# Fitting an antibody to a DUF4287 domain-containing protein

Charged groups are comfortable in water, and a binder that covers them must replace the interactions it takes away. This site on a DUF4287 domain-containing protein poses that problem with a mix of acidic, basic and nonpolar side chains, spread over helices and loops. The binder is an antibody Fv. All structures and binding outcomes here are computed, not measured.

Target sequence: MSASRVMAPEPPADGAKPKGPASYFASIEKTYGRPVQEWLDLAGERLDEHPHMQVVSWLKSEHGMGHGHANAIVAYVRQARA

Starting design: VH: EVQLVQSGAEVKKPGESLKISCKGSGYEFGYPNLGWVRQMPGKGLEWMGIIFLLRLDARYSPSFQGQVTISADKSITTAYLQWSSLKASDTAMYYCARLPLLSENHYWGQGTLVTVSS VL: DIVMTQTPLSSPVTLGQPASISCRSSQSLVLLEGDTALSWLQQRPGQPPRLLIYDVSKRASGVPDRFSGSGAGTDFTLKISRVEAEDVGVYYCMQLIGGRATFGGGTKVEIK

The two are predicted to dock like this:
């Protein structure tokens, strides 16, 4: 049984800065040149069968994410599925 | 272990079509991103574009937009580079590569030599 | 795109002597997290490129310690402390910020 797809958040309507892991999402898109949605999808598929730290390590080693970015992506998916 | 294996060398005439391939192996989940790099004879490296295998989204360097097609079959973890009508100036070595930004885990294919001559 | 400018174009070197290669980027390569995303590649004759140095100064696995990288911001240097015959080839600096790579023009190292 696959967990549901986690969707990227909409930008706040009033221009407020996102809180928590989503505060990293603008810099993630700029740094790697990929939509945050793709990162969330990659992490979601890995998290179906692997624990948090293994998915963070995989994002860092195979996809070249910085640690803070990888942790934010994985944390967001896990929080959304909780 | 991650490997990128490219299709063999090609000798073609101007105006012919061509599709070369790059197969990745060694991933538990087969959705790597794969880039293409051209090296013309005696010249340096040029980034052509990349495909993200998860959603099959291809992006091109401006010089190559509209000049080639980058595609993939994610079920076999294979990226493709394709010309509808080759020119003599397409004669080059073509590499596929996966080049993560902040990691030493770079992977390069062995290269595919494409020779286009009358 | 970020332009990467390498000098020299050619570096003939006596065996056992040092070589130094410069790379300048048109924009800072410092990421928002503080890392600097500058890599050096080696391409031996007839071979695909391989990674030598990433993050300015980190040697990739299997790269001899005679290779060192340094620099900051927009100015970077690759040094080979004692050139060996196997070091003959072309060296490229590279950046991949925003998912789009650009390469320096290359520096050919050869034994004179």
């Amino acid at each position: 049984m696959s967990a549901s797809r986690v969707m990227a958040p909409e930008p706040p309507a009033d221009g407020a800065k996102p809180k928590g892991p989503a505060s990293y999402f603008a810099s993630i898109e700029k740094t790697y040149g990929r939509p945050v949605q793709e990162w969330l999808d990659l992490a979601g598929e890995r998290l179906d069968e692997h624990p948090h730290m293994q998915v963070v390590s995989w994002l860092k080693s195979e996809h070249g994410m910085g640690h803070g970015h990888a942790n934010a992506i994985v944390a967001y998916v896990r929080q959304a599925r909780a | 272990e991650v490997q990128l294996v490219q299709s063999g060398a090609e000798v073609k005439k101007p105006g012919e079509s061509l599709k070369i391939s790059c197969k990745g192996s060694g991933y538990e989940f087969g959705y790597p991103n794969l880039g293409w790099v051209r090296q013309m004879p005696g010249k340096g490296l040029e980034w052509m574009g990349i495909i993200f295998l998860l959603r099959l989204d291809a992006r091109y360097s401006p010089s190559f937009q509209g000049q080639v097609t980058i595609s993939a079959d994610k079920s076999i973890t294979t990226a493709y580079l394709q010309w509808s009508s080759l020119k003599a100036s397409d004669t080059a070595m073509y590499y596929c590569a996966r080049l993560p930004l902040l990691s030493e885990n770079h992977y390069w294919g062995q290269g595919t030599l494409v020779t286009v001559s009358s | 795109d970020i332009v990467m400018t390498q000098t020299p174009l050619s570096s003939p070197v006596t065996l056992g002597q040092p070589a130094s290669i410069s790379c300048r980027s048109s924009q800072s390569l410092v990421l928002l997290e503080g890392d600097t995303a500058l890599s050096w590649l080696q391409q031996r004759p007839g071979q695909p490129p391989r990674l030598l140095i990433y993050d300015v100064s980190k040697r990739a696995s299997g790269v001899p310690d005679r290779f060192s990288g340094s620099g900051a911001g927009t100015d970077f240097t690759l040094k080979i402390s004692r050139v060996e015959a196997e070091d003959v080839g072309v060296y490229y600096c590279m950046q991949l910020i925003g998912g789009r790579a650009t390469f320096g023009g290359g520096t050919k190292v050869e034994i004179k």

Numbering is sequential along each chain rather than by an antibody scheme. Each candidate is made from the incumbent, the best design so far, and compared with it.

## Heavy-chain F52R

Heavy-chain F52, in CDR-H2, rests against target R34. Is F52R beneficial, detrimental or neutral?

Prediction: Strongly detrimental, so the starting design remains the incumbent. No reliable pose emerges. Arginine probably fares badly because it replaces an aromatic face with a positive charge beside another arginine.

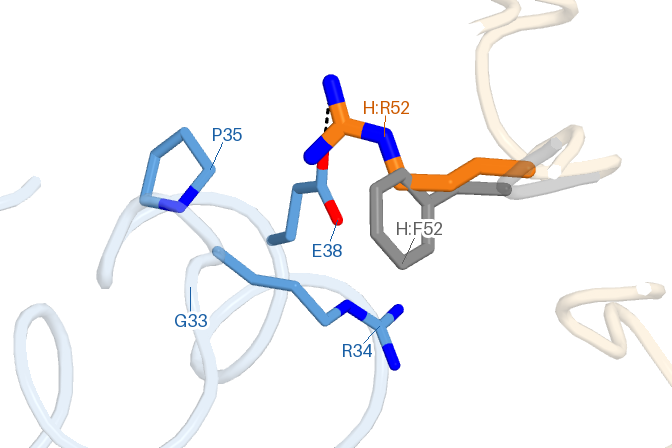
Heavy-chain F52R near target R34 and E38, with the old side chain gray, the new one orange and target residues blue. In every panel, a dashed line is a polar contact in that particular model; the discussion ignores those that don't recur across predictions.

## Heavy-chain L102Q

Heavy-chain L102, in CDR-H3, forms a backbone-to-backbone hydrogen bond with target G64. Which binds more strongly, L102Q or the incumbent?

Prediction: The incumbent is expected to, and it stays. Glutamine only grazes target G64, and light-chain L31 leaves target T31. New contacts from heavy-chain Y31 and light-chain E33 do not compensate. Leucine may help hold the backbone in position for its hydrogen bond.

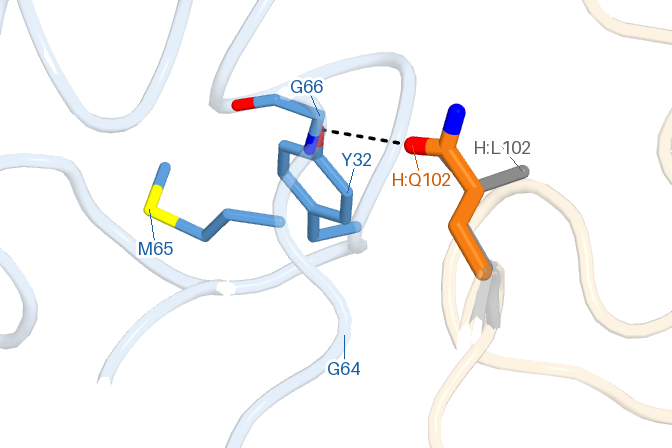
Heavy-chain L102Q with target Y32, G64, M65 and G66.

## Heavy-chain P100A and L101Y

In CDR-H3, heavy-chain P100 touches target H63, and heavy-chain L101 lies against target Y32. Would you regret ordering P100A with L101Y?

Prediction: Probably; modelled binding gets far worse, and neither edit is kept. The candidate cannot be placed with confidence. Tyrosine might crowd the interface or alanine might loosen the loop, but their effects cannot be separated.

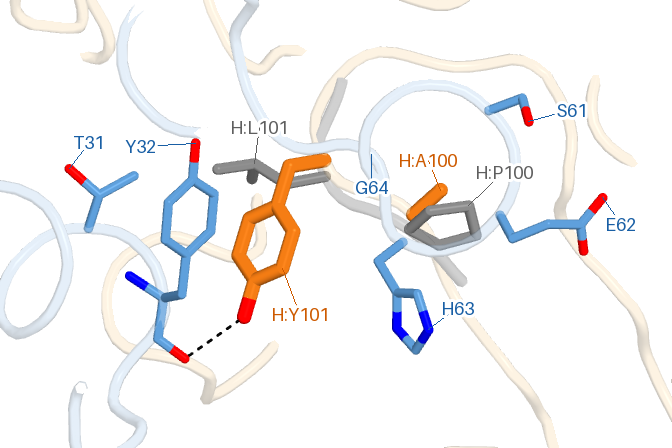
Heavy-chain P100A and L101Y near target Y32 and H63.

## Heavy-chain P100L

Heavy-chain P100 meets target H63 with its compact ring. Does P100L do anything to binding?

Prediction: Yes, it strengthens computed binding, and this candidate becomes the incumbent. Leucine reaches target E62 as well as H63. The longer nonpolar side chain plausibly fills this space better, although heavy-chain F29 and L54 lose contact with target R46 and D41, respectively.

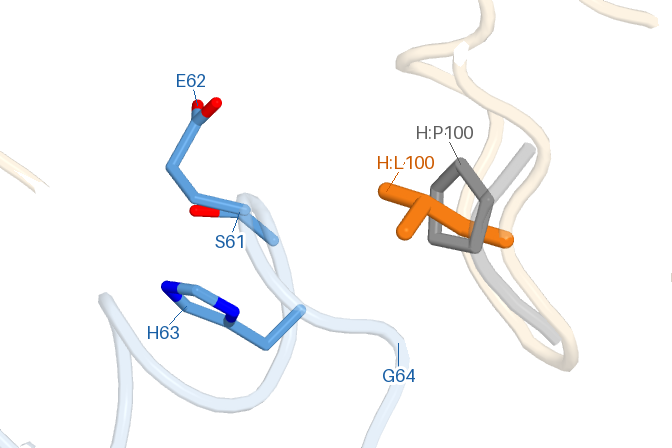
Heavy-chain P100L beside target E62 and H63.

## Light-chain I97L

Light-chain I97, in CDR-L3, only brushes target T31. Is I97L affinity-enhancing, affinity-reducing or neutral?

Prediction: Neutral, so isoleucine stays. Leucine makes the same glancing contact, and moving a branch point probably matters little with so little surface engaged.

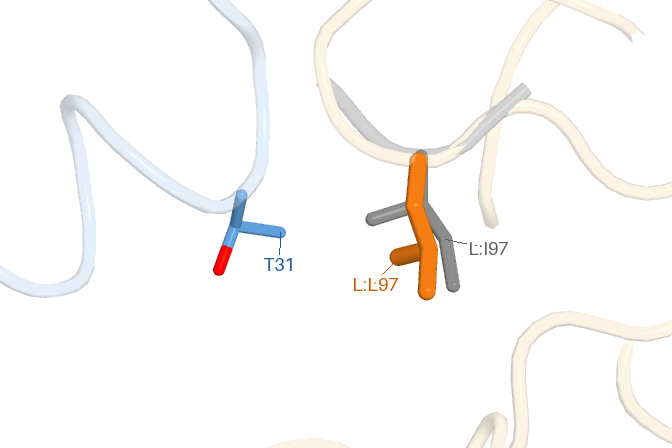
Light-chain I97L beside target T31.

## Heavy-chain Y31K and light-chain A37G

Heavy-chain Y31, in CDR-H1, lies against target L42 and E45 and hydrogen-bonds to the latter. Light-chain A37, in CDR-L1, has no steady target contact. Does a candidate with Y31K and A37G gain or lose affinity?

Prediction: It gains predicted affinity, and both edits carry forward. Lysine keeps the contact with target L42 and forms a salt bridge with E45, while glycine stays out of the interface. A hydrocarbon stem with a charged tip suits a leucine beside an acid. That is the likelier explanation, though neither edit is tested alone.

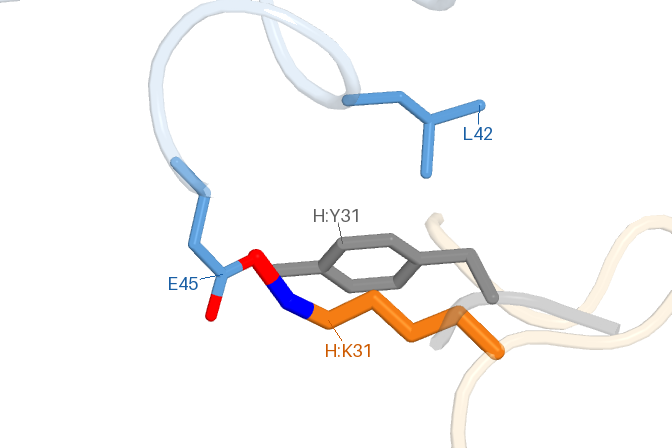
Heavy-chain Y31K with target L42 and E45.

## Heavy-chain R59V and light-chain G99F

Heavy-chain R59, in CDR-H2, hydrogen-bonds to the backbone of target G33. Light-chain G99, in CDR-L3, skims target T31, Y32 and G33. Which label fits R59V with G99F: beneficial, detrimental or neutral?

Prediction: Severely detrimental, and both edits are dropped. The pose shifts, putting valine against target W58 and phenylalanine against target H50, Q54 and W58. Heavy-chain L54, R98 and L102 lose their respective interactions with target L42, E62 and G64. A bulky ring may not fit where glycine sat, although valine could contribute.

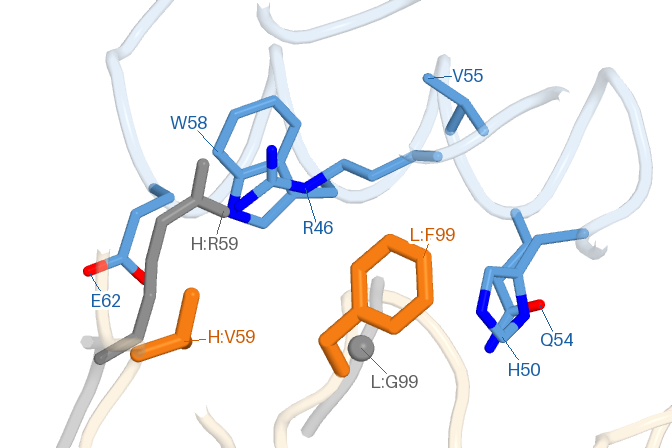
Heavy-chain R59V and light-chain G99F near target H50, Q54 and W58, with the old binder laid onto the new pose.

## Light-chain L32F

Light-chain L32, in CDR-L1, lightly touches target S27 and H69. How does L32F rank against the incumbent?

Prediction: They look equivalent, so leucine stays. Phenylalanine settles against target Y24, S27 and H69, but light-chain L31 loses target T31. The gain and loss may cancel.

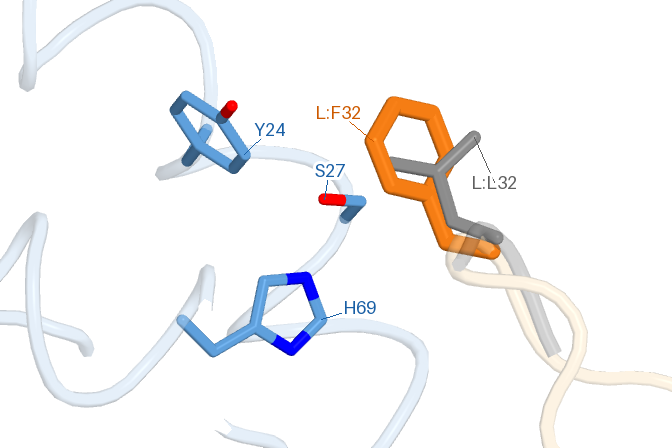
Light-chain L32F with target Y24, S27 and H69.

## Heavy-chain L100P and N105H

In CDR-H3, heavy-chain L100 covers target E62 and H63, while heavy-chain N105 hydrogen-bonds to target E62 and the backbone of S61. Is L100P with N105H an order you would regret?

Prediction: Very likely; computed binding falls sharply, and the incumbent stands. Histidine preserves the hydrogen bonds, but proline makes only faint contact, and heavy-chain R98 loses its salt bridge with target E62. Undoing the earlier leucine edit probably explains part of the drop; histidine's share is unknown.

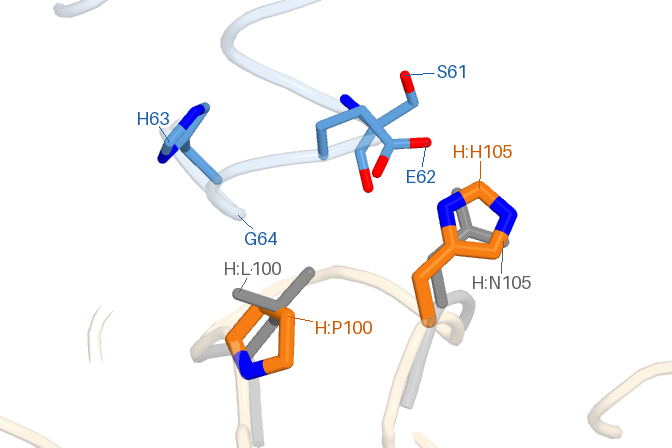
Heavy-chain L100P and N105H along target S61 to G64.

## Heavy-chain P32S

Heavy-chain P32, in CDR-H1, makes no consistent contact with the target. Does P32S affect binding at all?

Prediction: Yes, modelled binding improves, and the edit joins the incumbent. Serine just reaches target H63, and heavy-chain L100 extends its contact to target G64, although heavy-chain K31 now sits near the like charge of target R46. Removing proline's backbone constraint may let neighbouring loops settle; serine's own contact explains little.

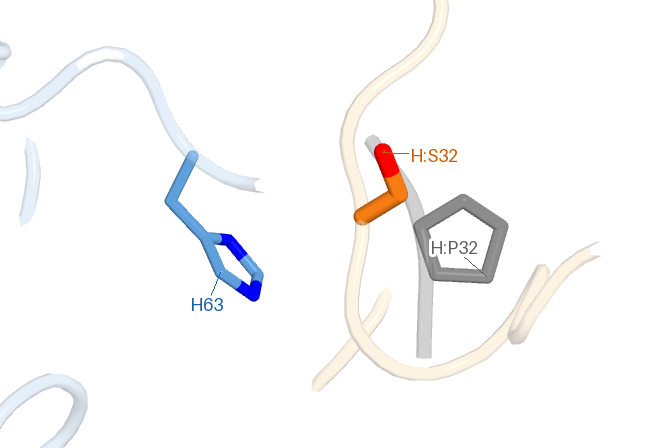
Heavy-chain P32S near target H63.

## Light-chain L31N

Light-chain L31, in CDR-L1, leans on target T31. Would you class L31N as affinity-enhancing, affinity-reducing or neutral?

Prediction: Neutral, and it is not kept. Asparagine only grazes target T31 and H69, while light-chain E33 takes over contacts with target Y24 and H69 from light-chain L32. This loop seems to have several comparable arrangements.

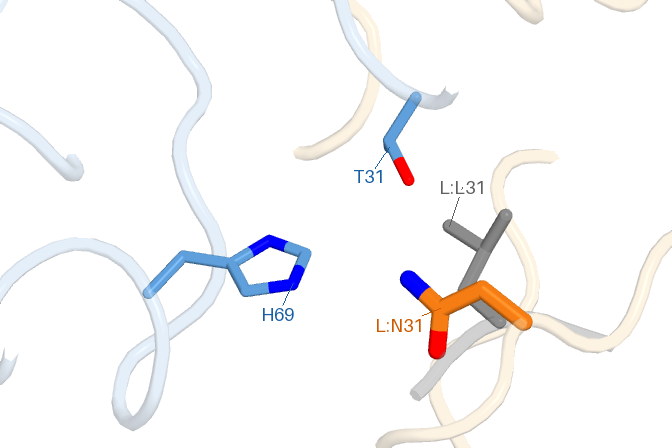
Light-chain L31N with target T31 and H69.

## Heavy-chain F52E

In the incumbent, heavy-chain F52 lies across target G33 and R34. Does F52E gain or lose affinity?

Prediction: It loses a great deal of predicted affinity, so phenylalanine stays. Glutamate forms a salt bridge with target R34 and touches H63, but in a different pose. Since both charges fare badly here, the position probably depends on the ring's broad, uncharged surface.

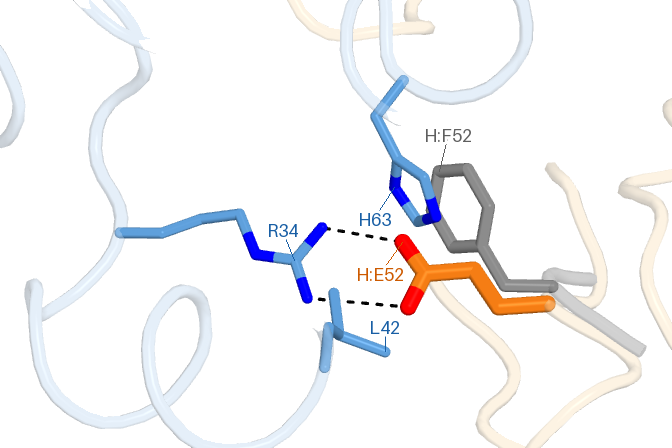
Heavy-chain F52E near target R34, L42 and H63, with the old binder laid onto the new pose.

## Heavy-chain L101V

Heavy-chain L101 sits against target Y32. Is L101V best labelled beneficial, detrimental or neutral?

Prediction: Neutral, leaving the incumbent in place. Valine still meets target Y32, which suggests that a smaller aliphatic side chain is enough.

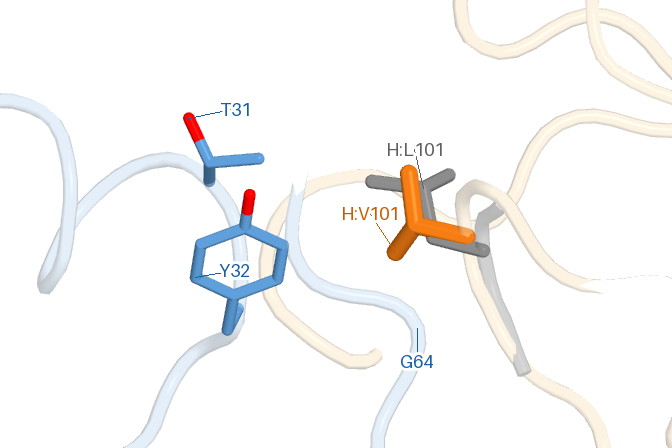
Heavy-chain L101V with target T31, Y32 and G64.

## Heavy-chain R55K and R59S

In CDR-H2, heavy-chain R55 forms a salt bridge with target D41, touches E38 and lies near the like charge of target R5. Heavy-chain R59 hydrogen-bonds to the backbone of target G33. Which binds more strongly, the incumbent or the candidate with R55K and R59S?

Prediction: Neither; they are computed to be about equal, and the arginines stay. Lysine reproduces the old contacts, while serine loses hold of the target. The bond to target G33 thus looks dispensable, which points toward light-chain G99F in the earlier pose shift without proving it.

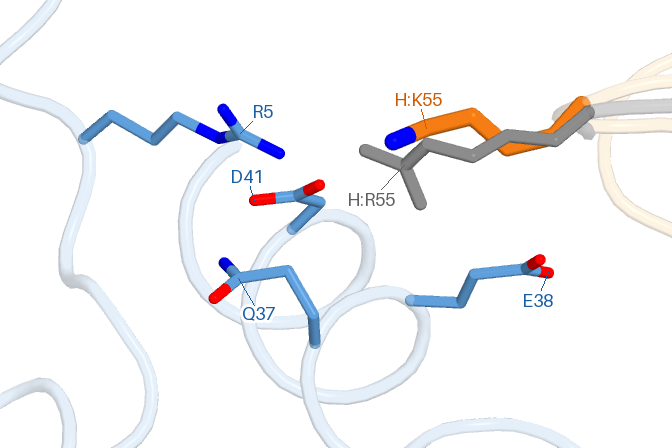
Heavy-chain R55K with target R5, E38 and D41.

## Heavy-chain L54I

Heavy-chain L54, in CDR-H2, nestles against target E38 and L42. Would ordering L54I be cause for regret?

Prediction: Not really; expected binding is about the same, and leucine stays. Isoleucine keeps those contacts. Heavy-chain R55 loses its salt bridge with target D41, perhaps offset by heavy-chain K31 no longer lying close to target R46.

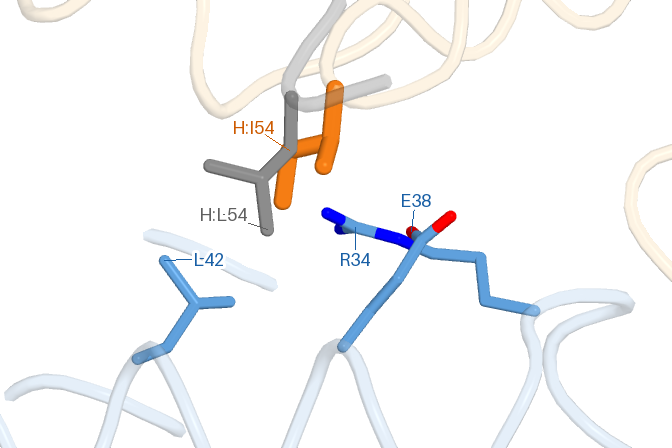
Heavy-chain L54I with target R34, E38 and L42.

## What this target wants from a binder

The best design carries heavy-chain Y31K, P32S and P100L with light-chain A37G. It is predicted to bind far better than the start, with a confidently modelled interface.

Final design: VH: EVQLVQSGAEVKKPGESLKISCKGSGYEFGKSNLGWVRQMPGKGLEWMGIIFLLRLDARYSPSFQGQVTISADKSITTAYLQWSSLKASDTAMYYCARLLLLSENHYWGQGTLVTVSS VL: DIVMTQTPLSSPVTLGQPASISCRSSQSLVLLEGDTGLSWLQQRPGQPPRLLIYDVSKRASGVPDRFSGSGAGTDFTLKISRVEAEDVGVYYCMQLIGGRATFGGGTKVEIK

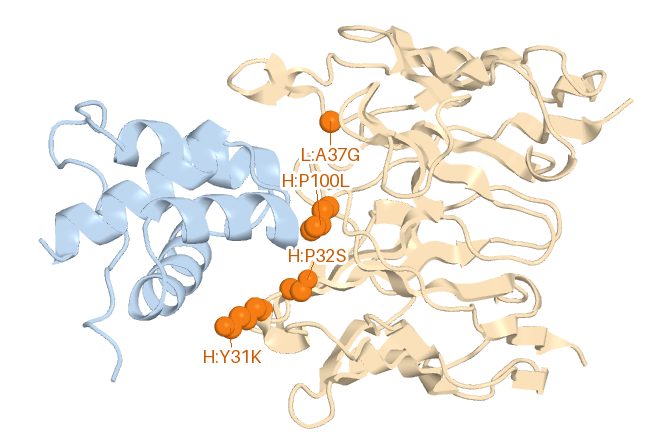
The final complex, with the target pale blue, the binder pale orange and side chains that differ from the start as orange spheres.

The predictions favor an interface carried mainly by the heavy chain. Along target S61 to G64, they prefer leucine at heavy-chain 100 for packing and at 102, where the backbone bonds to the target. Heavy-chain R98 adds a salt bridge, and heavy-chain S103 and N105 add hydrogen bonds. Target G33 and R34 are best covered by the aromatic ring of heavy-chain F52.

Positive side chains at heavy-chain 31 and 55 complement target E45 and D41, though the gain with heavy-chain K31 comes paired with light-chain A37G. Serine is favored over proline at heavy-chain 32. Similar aliphatic residues serve equally at heavy-chain 54 and 101, and light-chain 31, 32 and 97 tolerate the edits tried.

The predictions argue against charge at heavy-chain 52, glutamine at heavy-chain 102 and proline at heavy-chain 100. Large rings at heavy-chain 101 and light-chain 99 are suspect, on the evidence of paired edits only. New contacts, even a salt bridge, bring no predicted benefit in the candidates whose pose moves.